# Shaping a nanobody against an archaeal DUF3830 protein

The target was a DUF3830 family protein from a Candidatus Helarchaeota archaeon. Its binding site combined strands rich in aromatic side chains with loops carrying several charged and polar ones. The binder was a nanobody of 118 residues.

Target sequence: MDKIKFITQFGEIVAELKKEWNPKTVEAILKSLPMKYKVILQTWGEEIFFFLPDFDFLKTLGKENAQIELEVGDVAFWPRDPACCIFFGKTPLSKGEKPVAFEPVNVFGRVIQGMDILFQLTNGDLILMETIED

Starting nanobody: QVQLVESGGGLVQPGGSLRLSCVASGFTLDDSFMNWFRQAPGKEREFVAGVFTVVGVTYYADSVKGRFTVSRDDAKNTVYLQMNSLKPEDTGVYYCKREDYYTGDQLWGQGTQVTVSS

The predicted pose of the binder on its target:
């Protein structure tokens, strides 16, 4: 599986998986799918996040090749809670145009379709995350 | 009941300083994005600065970086905005906003006026 999708009321967002960068994270995310979430939108930044389900394999995953300096379109696992994040522009810690996370995150995907949909989401919207059938 | 009350605004000359306070009631500052926004006449509210209390990180808009500092006093349940080297373009109503980390629920204060004028 090389891709996942996020189904929203505004359409589908497709992300390509970064299997070689964070293979353990990709494996854990795929094992947890499909999942439905509530979006938490930050009104001062171009990032959404949503809390992942309470599975031991997600809770204990931790940092892999974690980083704070990101690229627009990055899909990441945040170990703290844990959560999934999607970065679609500048965030509060950015010094330029690229997103910067508050804490190190495991980037496991990159949005390749539906970036415009991210700008339509609002706090409390539902997202269904699932694999794309080959 | 829950609320945020801003204070400390006023009239100041260019190059001057002001310290704004945002007092929270009915909740603690934990698990929050505590943000300052401002709105100049005829313009939309714009982000100024804030603190993410879960991680303890402060962050700033480019236009205020190096001049403004966010701090907090948990014992007083208060967030501060220290504004130095003020410019006429800093004029506006300054609002405190809380965004709940877990729910995304938002709460705005009523605002405090800052006027930078010679």
């Amino acid at each position: 599986m090389d891709k996942i999708k996020f189904i929203t009321q505004f359409g589908e967002i497709v992300a390509e998986l970064k299997k070689e960068w964070n293979p353990k994270t990709v494996e854990a995310i795929l094992k947890s799918l499909p999942m439905k979430y509530k979006v938490i939108l930050q009104t001062w930044g171009e990032e959404i996040f949503f809390f992942l389900p309470d599975f031991d394999f997600l809770k204990t995953l931790g940092k892999e090749n974690a980083q704070i300096e990101l690229e627009v379109g990055d899909v990441a696992f945040w170990p703290r809670d844990p959560a999934c994040c999607i970065f679609f522009g500048k965030t509060p810690l950015s010094k330029g145009e690229k997103p910067v996370a508050f804490e190190p995150v495991n980037v496991f995907g990159r949005v390749i379709q539906g970036m415009d949909i991210l700008f339509q989401l609002t706090n409390g919207d539902l997202i269904l995350m699932e694999t794309i059938e080959d | 009941q829950v609320q945020l009350v801003e204070s400390g605004g006023g009239l100041v000359q260019p190059g001057g300083s002001l310290r704004l306070s945002c007092v929270a009631s009915g909740f603690t500052l934990d698990d929050s994005f505590m943000n300052w926004f401002r709105q100049a006449p005829g313009k939309e509210r714009e982000f100024v600065a804030g603190v993410f209390t879960v991680v303890g990180v402060t962050y700033y808009a480019d236009s205020v970086k190096g001049r403004f500092t966010v701090s907090r006093d948990d014992a007083k349940n208060t967030v501060y905005l220290q504004m130095n080297s003020l410019k006429p373009e800093d004029t506006g109503v300054y609002y405190c906003k809380r965004e709940d980390y877990y729910t995304g629920d938002q709460l705005w204060g009523q605002g405090t006026q800052v006027t930078v004028s010679s």

All structures and binding outcomes described here were predicted by computation, not measured. Residues are numbered sequentially along each chain, without an antibody numbering scheme. Each variant was made from the best design so far, called the parent sequence.

## 1. G104A

Gly104, in the binder's CDR3 loop, made a backbone hydrogen bond to target Asn123. For the G104A variant, predicted affinity held steady, and the parent sequence was kept.

Alanine rested against target Ile40 and Asn123, but binder Thr103 lost its backbone hydrogen bond to Asn123. The added packing may have been offset by lost hydrogen bonding.

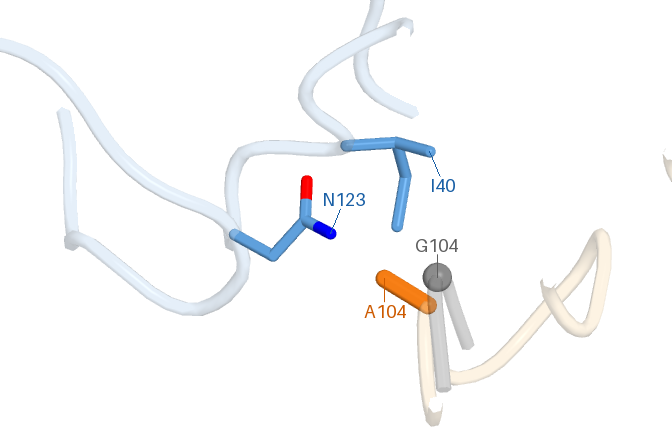
G104A, with the old residue in gray, the new side chain in orange, and target Ile40 and Asn123 in blue. Each close-up shows one of several predicted models, with close polar atoms joined by dashes; the discussion ignores those that don't recur across predictions.

## 2. F33I and Y59Q

Binder Phe33, in CDR1, lay against target Gln42, Trp44 and Phe102, while Tyr59 in CDR2 met target Pro92 and Phe102. Predicted affinity with F33I and Y59Q was severely compromised, and both were dropped.

The nanobody could no longer be placed reliably. Removing two rings probably stripped away important packing, though this pair alone could not show which loss mattered.

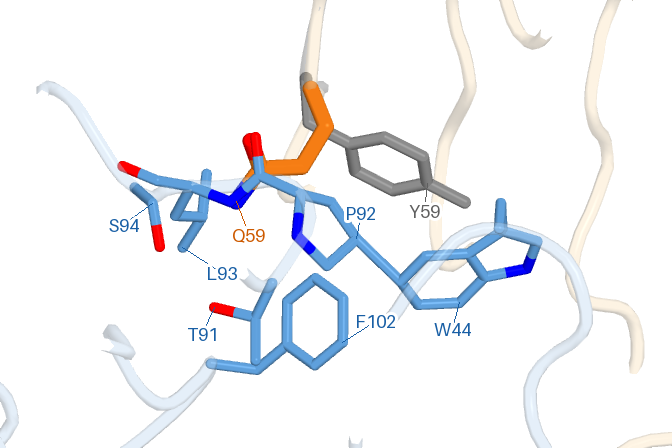
Y59Q laid onto the parent's pose, near target Trp44, Pro92, Leu93 and Phe102.

## 3. Y102R

Tyr102, in the binder's CDR3, leaned on target Phe51. The binder bearing Y102R was predicted to stick better than the parent sequence, and replaced it.

Arginine kept the Phe51 contact and added a salt bridge to target Asp81. Its long hydrocarbon stem and positive tip likely suited a spot with both a ring and an acid. Other contacts shifted too: binder Phe37 reached target Thr43, for example, while binder Asn35 and Phe47 left target Trp44.

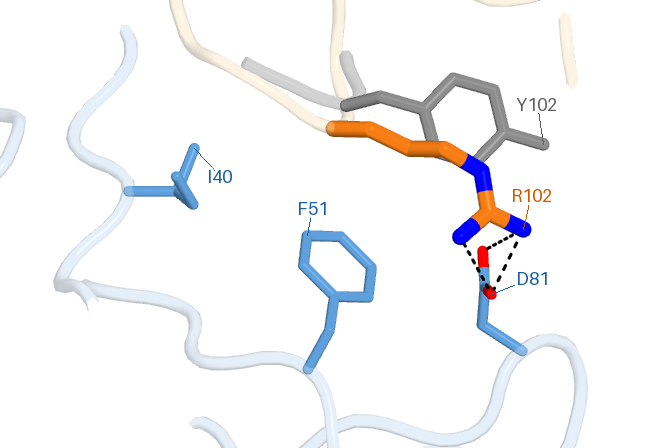
Y102R with target Ile40, Phe51 and Asp81.

## 4. V57Y and R102I

Binder Val57, in CDR2, touched target Leu93, and Arg102 engaged target Phe51 and Asp81. The binder with V57Y and R102I fell far short of the parent sequence in predicted binding and was discarded.

No dependable binding arrangement emerged. Isoleucine could not supply the salt bridge, and tyrosine may have been too bulky beside Leu93, but neither mutation was tried alone.

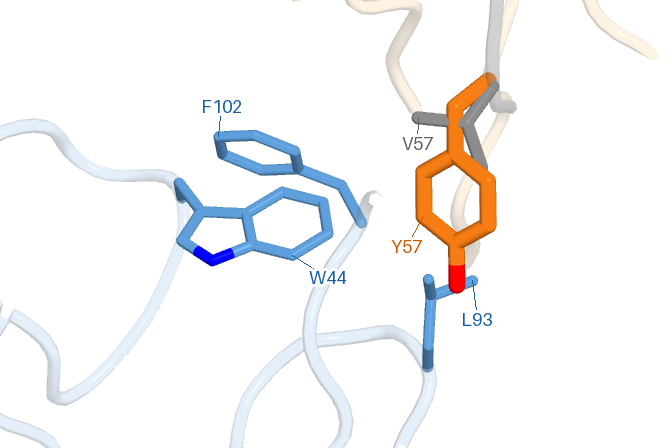
V57Y laid onto the parent's pose, with target Trp44, Leu93 and Phe102.

## 5. N35D and Y101Q

Binder Asn35, in CDR1, had no consistent partner. Tyr101, in CDR3, nestled against target Phe51, Trp78 and Asp81, hydrogen bonding to Asp81 and, through its backbone, to target Gln42. For the N35D and Y101Q variant, computed affinity declined sharply, so the parent sequence stayed.

The complex became uncertain. Losing such a well-connected ring was a plausible cause, although the new negative charge at position 35 could have contributed.

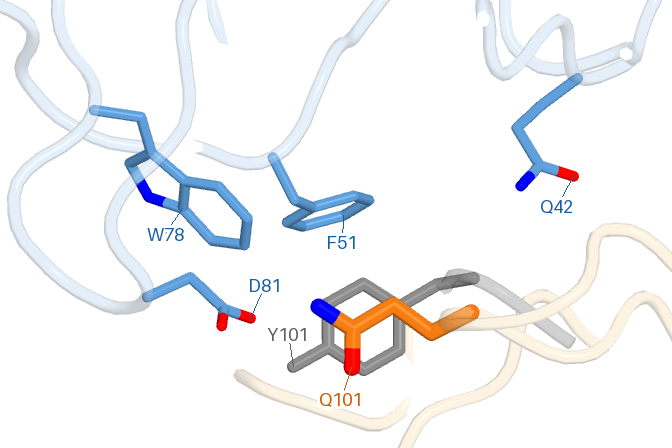
Y101Q overlaid on the parent's pose, with target Gln42, Phe51, Trp78 and Asp81.

## 6. T58M and G104A

Binder Thr58, in CDR2, only grazed target Leu93, and Gly104 now lightly brushed target Ile40, Gln42 and Asn123. Predicted affinity with T58M and G104A improved, and both were carried forward.

Met58 remained marginal, whereas Ala104 settled against Gln42. Binder Phe33 gained target Phe49, while binder Glu99 and Thr103 lost hydrogen bonds to target Thr43 and Asn123, respectively. G104A had been neutral in the starting design, so the gain could have reflected methionine, the changed background or the combination. The contacts did not settle it.

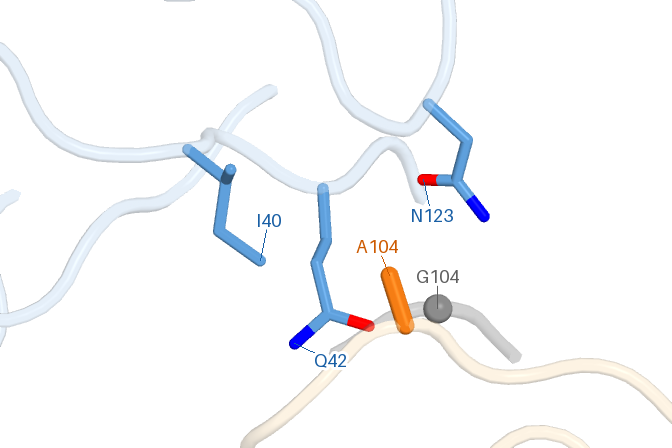
G104A with target Ile40, Gln42 and Asn123.

## 7. V54Q

Val54, in the binder's CDR2, sat against target Arg80. The binder bearing V54Q was predicted to stick less well than the parent sequence and was set aside.

Glutamine only skimmed target Arg80 and Asp81, although binder Val55 picked up contact with Arg80. A compact, nonpolar valine probably fitted the arginine's stem better than a flexible, polar side chain did.

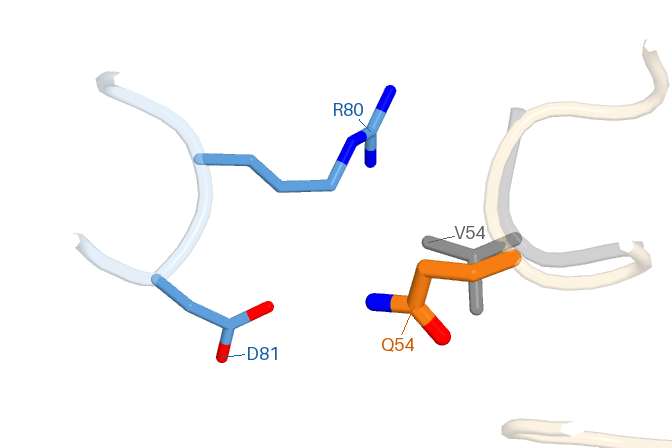
V54Q with target Arg80 and Asp81.

## 8. F52W and V55F

In the binder's CDR2, Phe52 contacted target Trp78 and Phe102, and Val55 contacted target Glu103. The binder with F52W and V55F greatly underperformed the parent sequence in the prediction, and neither mutation was kept.

Its position on the target was unresolved. Both mutations added bulk, so crowding was a reasonable suspicion at either site.

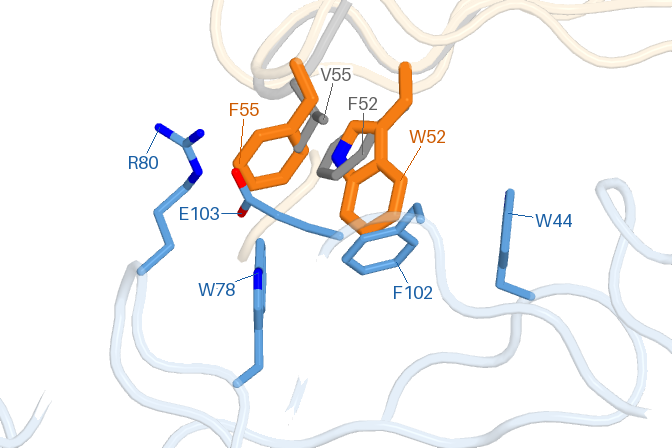
F52W and V55F laid onto the parent's pose, with target Trp44, Trp78, Arg80, Phe102 and Glu103.

## 9. F52W

This variant changed only binder Phe52, the ring adjoining target Trp78 and Phe102. For F52W, predicted affinity declined steeply, and phenylalanine was retained.

Again there was no trustworthy placement. Tryptophan was therefore enough to cause a large loss without V55F, whose own effect remained unknown. The space beside these target rings apparently accommodated a phenyl group but not the larger indole.

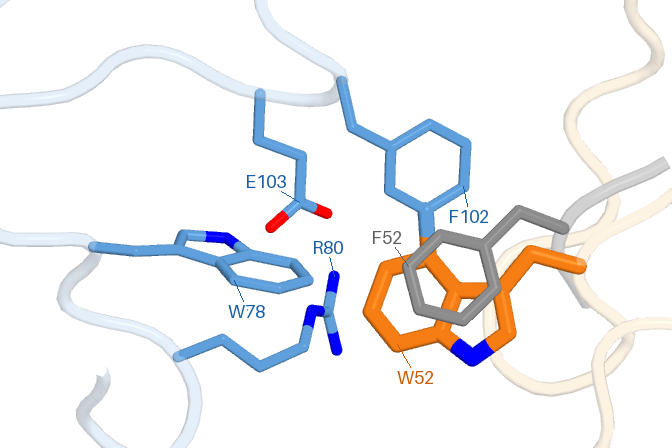
F52W with target Trp78, Arg80, Phe102 and Glu103.

## 10. E99H and D100E

In the binder's CDR3, Glu99 made only glancing contact with target Asn123, as did Asp100 with target Gln42. Predicted affinity with E99H and D100E was essentially unaltered, leaving the parent sequence in place.

His99 hydrogen bonded to Gln42 and Asn123, and binder Ala104 gained a backbone hydrogen bond to Asn123. Glu100 stayed peripheral. The new bonds may have been worth little, or D100E may have cancelled their benefit.

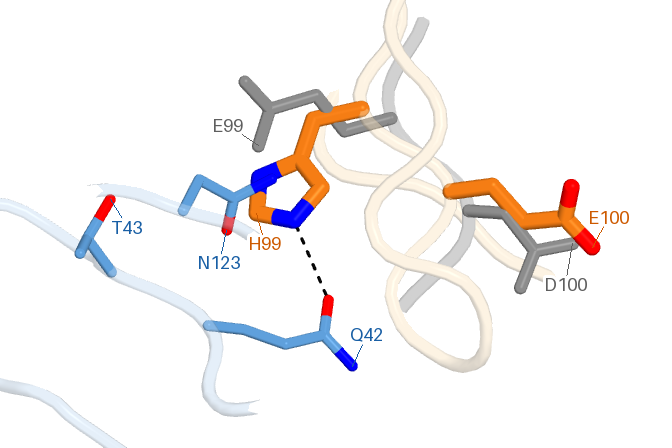
E99H and D100E with target Gln42, Thr43 and Asn123.

## 11. A104L

Binder Ala104 rested on target Gln42. The binder bearing A104L was predicted to stick about as well as the parent sequence, so alanine stayed.

Leucine spread across target Ile40, Gln42 and Asn123, while binder Phe33 lost contact with target Phe102. Position 104 seemed to have room for a larger side chain, but filling it brought no net advantage.

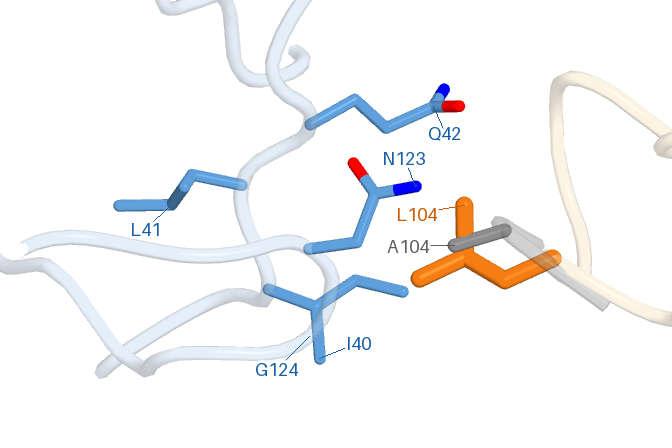
A104L with target Ile40, Leu41, Gln42, Asn123 and Gly124.

## 12. D31N and E99H

Binder Asp31, in CDR1, had no lasting contact with the target, and Glu99 just reached target Asn123. The binder with D31N and E99H was predicted to outbind the parent sequence, and both mutations were adopted.

His99 again hydrogen bonded to target Gln42 and Asn123, and the backbone bond from binder Ala104 to Asn123 reappeared. Asn31 found no steady partner. Because the same bonds had formed in variant 10, they could not explain the gain alone. Removing the charge at position 31, or keeping Asp100, may have made the difference.

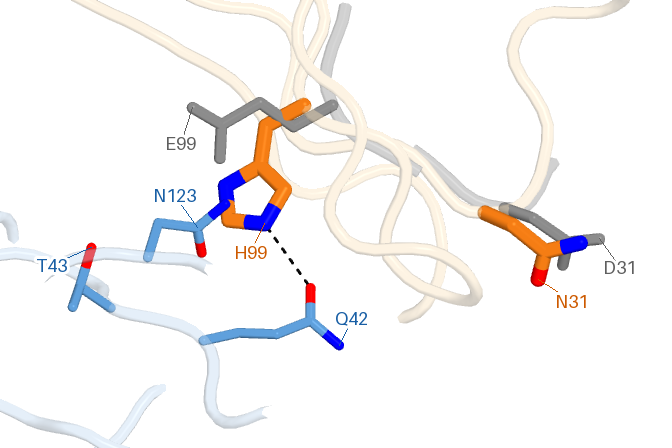
E99H and D31N, shown with target Gln42, Thr43 and Asn123.

## 13. F33I and H99Q

Binder Phe33 now lay among target Trp44, Phe49 and Phe102, while His99 bonded to target Gln42 and Asn123. For the F33I and H99Q variant, modelled affinity declined, and the pair was dropped.

Gln99 preserved those hydrogen bonds and added one to the backbone of target Thr43. Ile33 kept only Trp44. Reduced aromatic packing looked the likelier cause, although the two mutations were not separated.

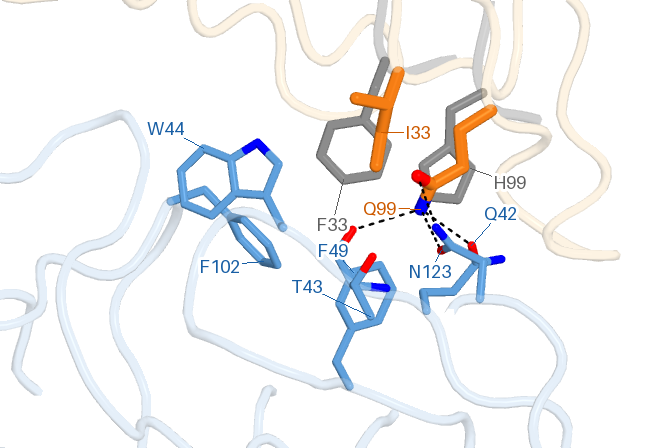
F33I and H99Q with target Gln42, Thr43, Trp44, Phe49, Phe102 and Asn123.

## 14. Y59Q

Tyr59, in the binder's CDR2, covered target Trp44, Pro92 and Leu93. Predicted affinity with Y59Q was heavily compromised, and tyrosine stayed.

The prediction gave no reliable complex. Glutamine presumably could not replace a broad ring against this nonpolar patch. The result also suggested that Y59Q could have accounted for much of the loss in variant 2.

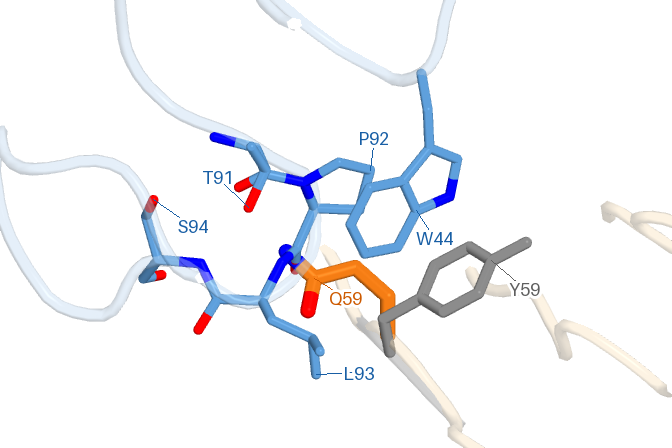
Y59Q overlaid on the parent's pose, near target Trp44, Pro92 and Leu93.

## 15. V55T and Y101R

Binder Val55 touched target Glu103. Binder Tyr101 met target Phe49, Phe51 and Trp78 while hydrogen bonding to target Asp81 and Gln42. The binder bearing V55T and Y101R was predicted to stick far less well than the parent sequence and was not kept.

Its orientation was uncertain. Even with Asp81 nearby, arginine may have been a poor substitute for a ring among aromatic neighbors. That reading agreed with variant 5, though V55T could have shared the blame.

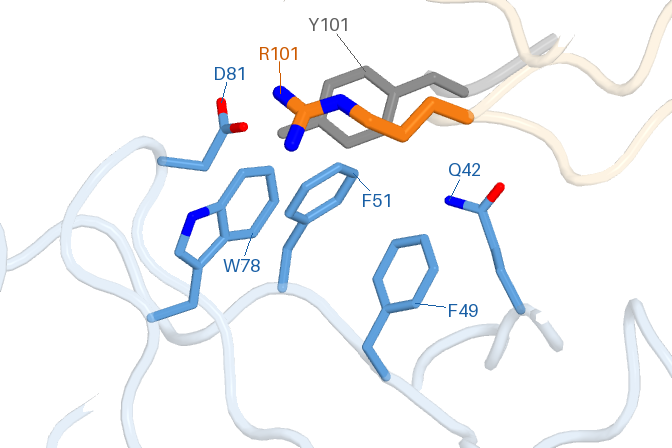
Y101R laid onto the parent's pose, with target Gln42, Phe49, Phe51, Trp78 and Asp81.

## 16. F33T and M58L

Binder Phe33 contacted target Trp44, Phe49 and Phe102, while Met58 only brushed target Leu93. The binder with F33T and M58L underperformed the parent sequence by a wide margin in predicted binding and was discarded.

No convincing placement was found. Small, polar threonine probably left the target's rings poorly covered, consistent with both F33I variants, but an effect of M58L could not be excluded.

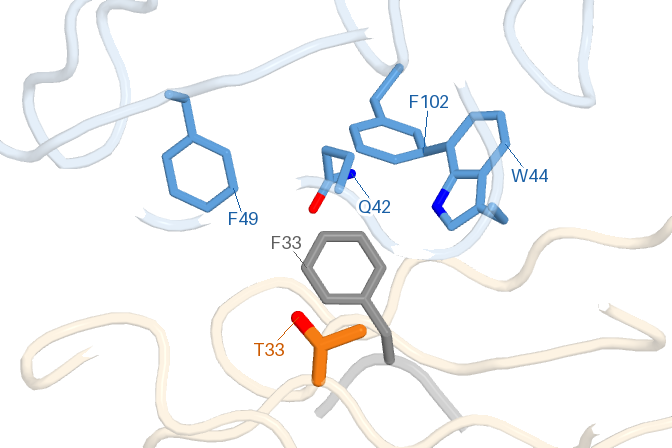
F33T with target Gln42, Trp44, Phe49 and Phe102.

## The resulting design

Variant 12 was the best overall, carrying D31N, T58M, E99H, Y102R and G104A. Its predicted binding was far better than that of the starting nanobody, and its interface was modelled with confidence.

Final sequence: QVQLVESGGGLVQPGGSLRLSCVASGFTLDNSFMNWFRQAPGKEREFVAGVFTVVGVMYYADSVKGRFTVSRDDAKNTVYLQMNSLKPEDTGVYYCKRHDYRTADQLWGQGTQVTVSS

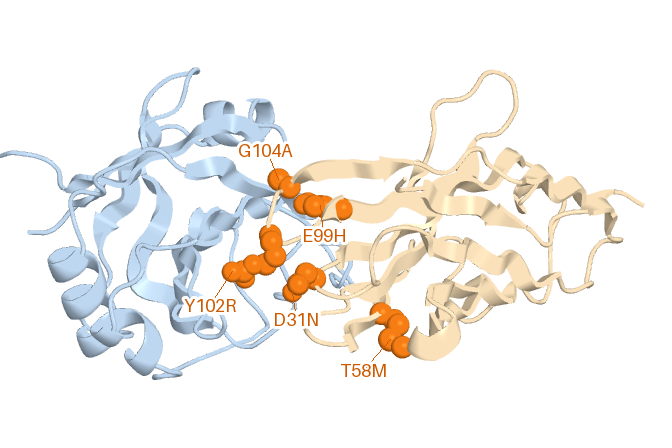
The final complex, with the target in pale blue, the binder in pale orange, and side chains that differ from the start as orange spheres.

## What this target wants from a binder

The predictions favored an aromatic core on the binder. Phe33 met target Trp44, Phe49 and Phe102; Phe52 met target Trp78 and Phe102; Tyr59 covered target Trp44, Pro92 and Leu93; and Tyr101 joined target Phe49, Phe51 and Trp78 while bonding to Asp81. Single mutations established the preferences at positions 52 and 59, whereas the evidence for 33 and 101 came from pairs.

Around that core, the clearest predicted gain came from arginine at binder position 102, pairing with target Asp81. Compact, nonpolar valine was preferred over glutamine at 54. The best design also had a hydrogen-bonding histidine at 99, alanine at 104 (where leucine was tolerated), Asn31 and Met58, though none earned individual credit. Binder Asp62 kept an untested salt bridge to target Lys90.

The predictions argued against replacing the core rings with nonaromatic side chains or enlarging Phe52 to tryptophan. Extra contacts at the edge did not reliably help. They favored keeping the aromatic fit intact and matching the charged and polar target residues around it.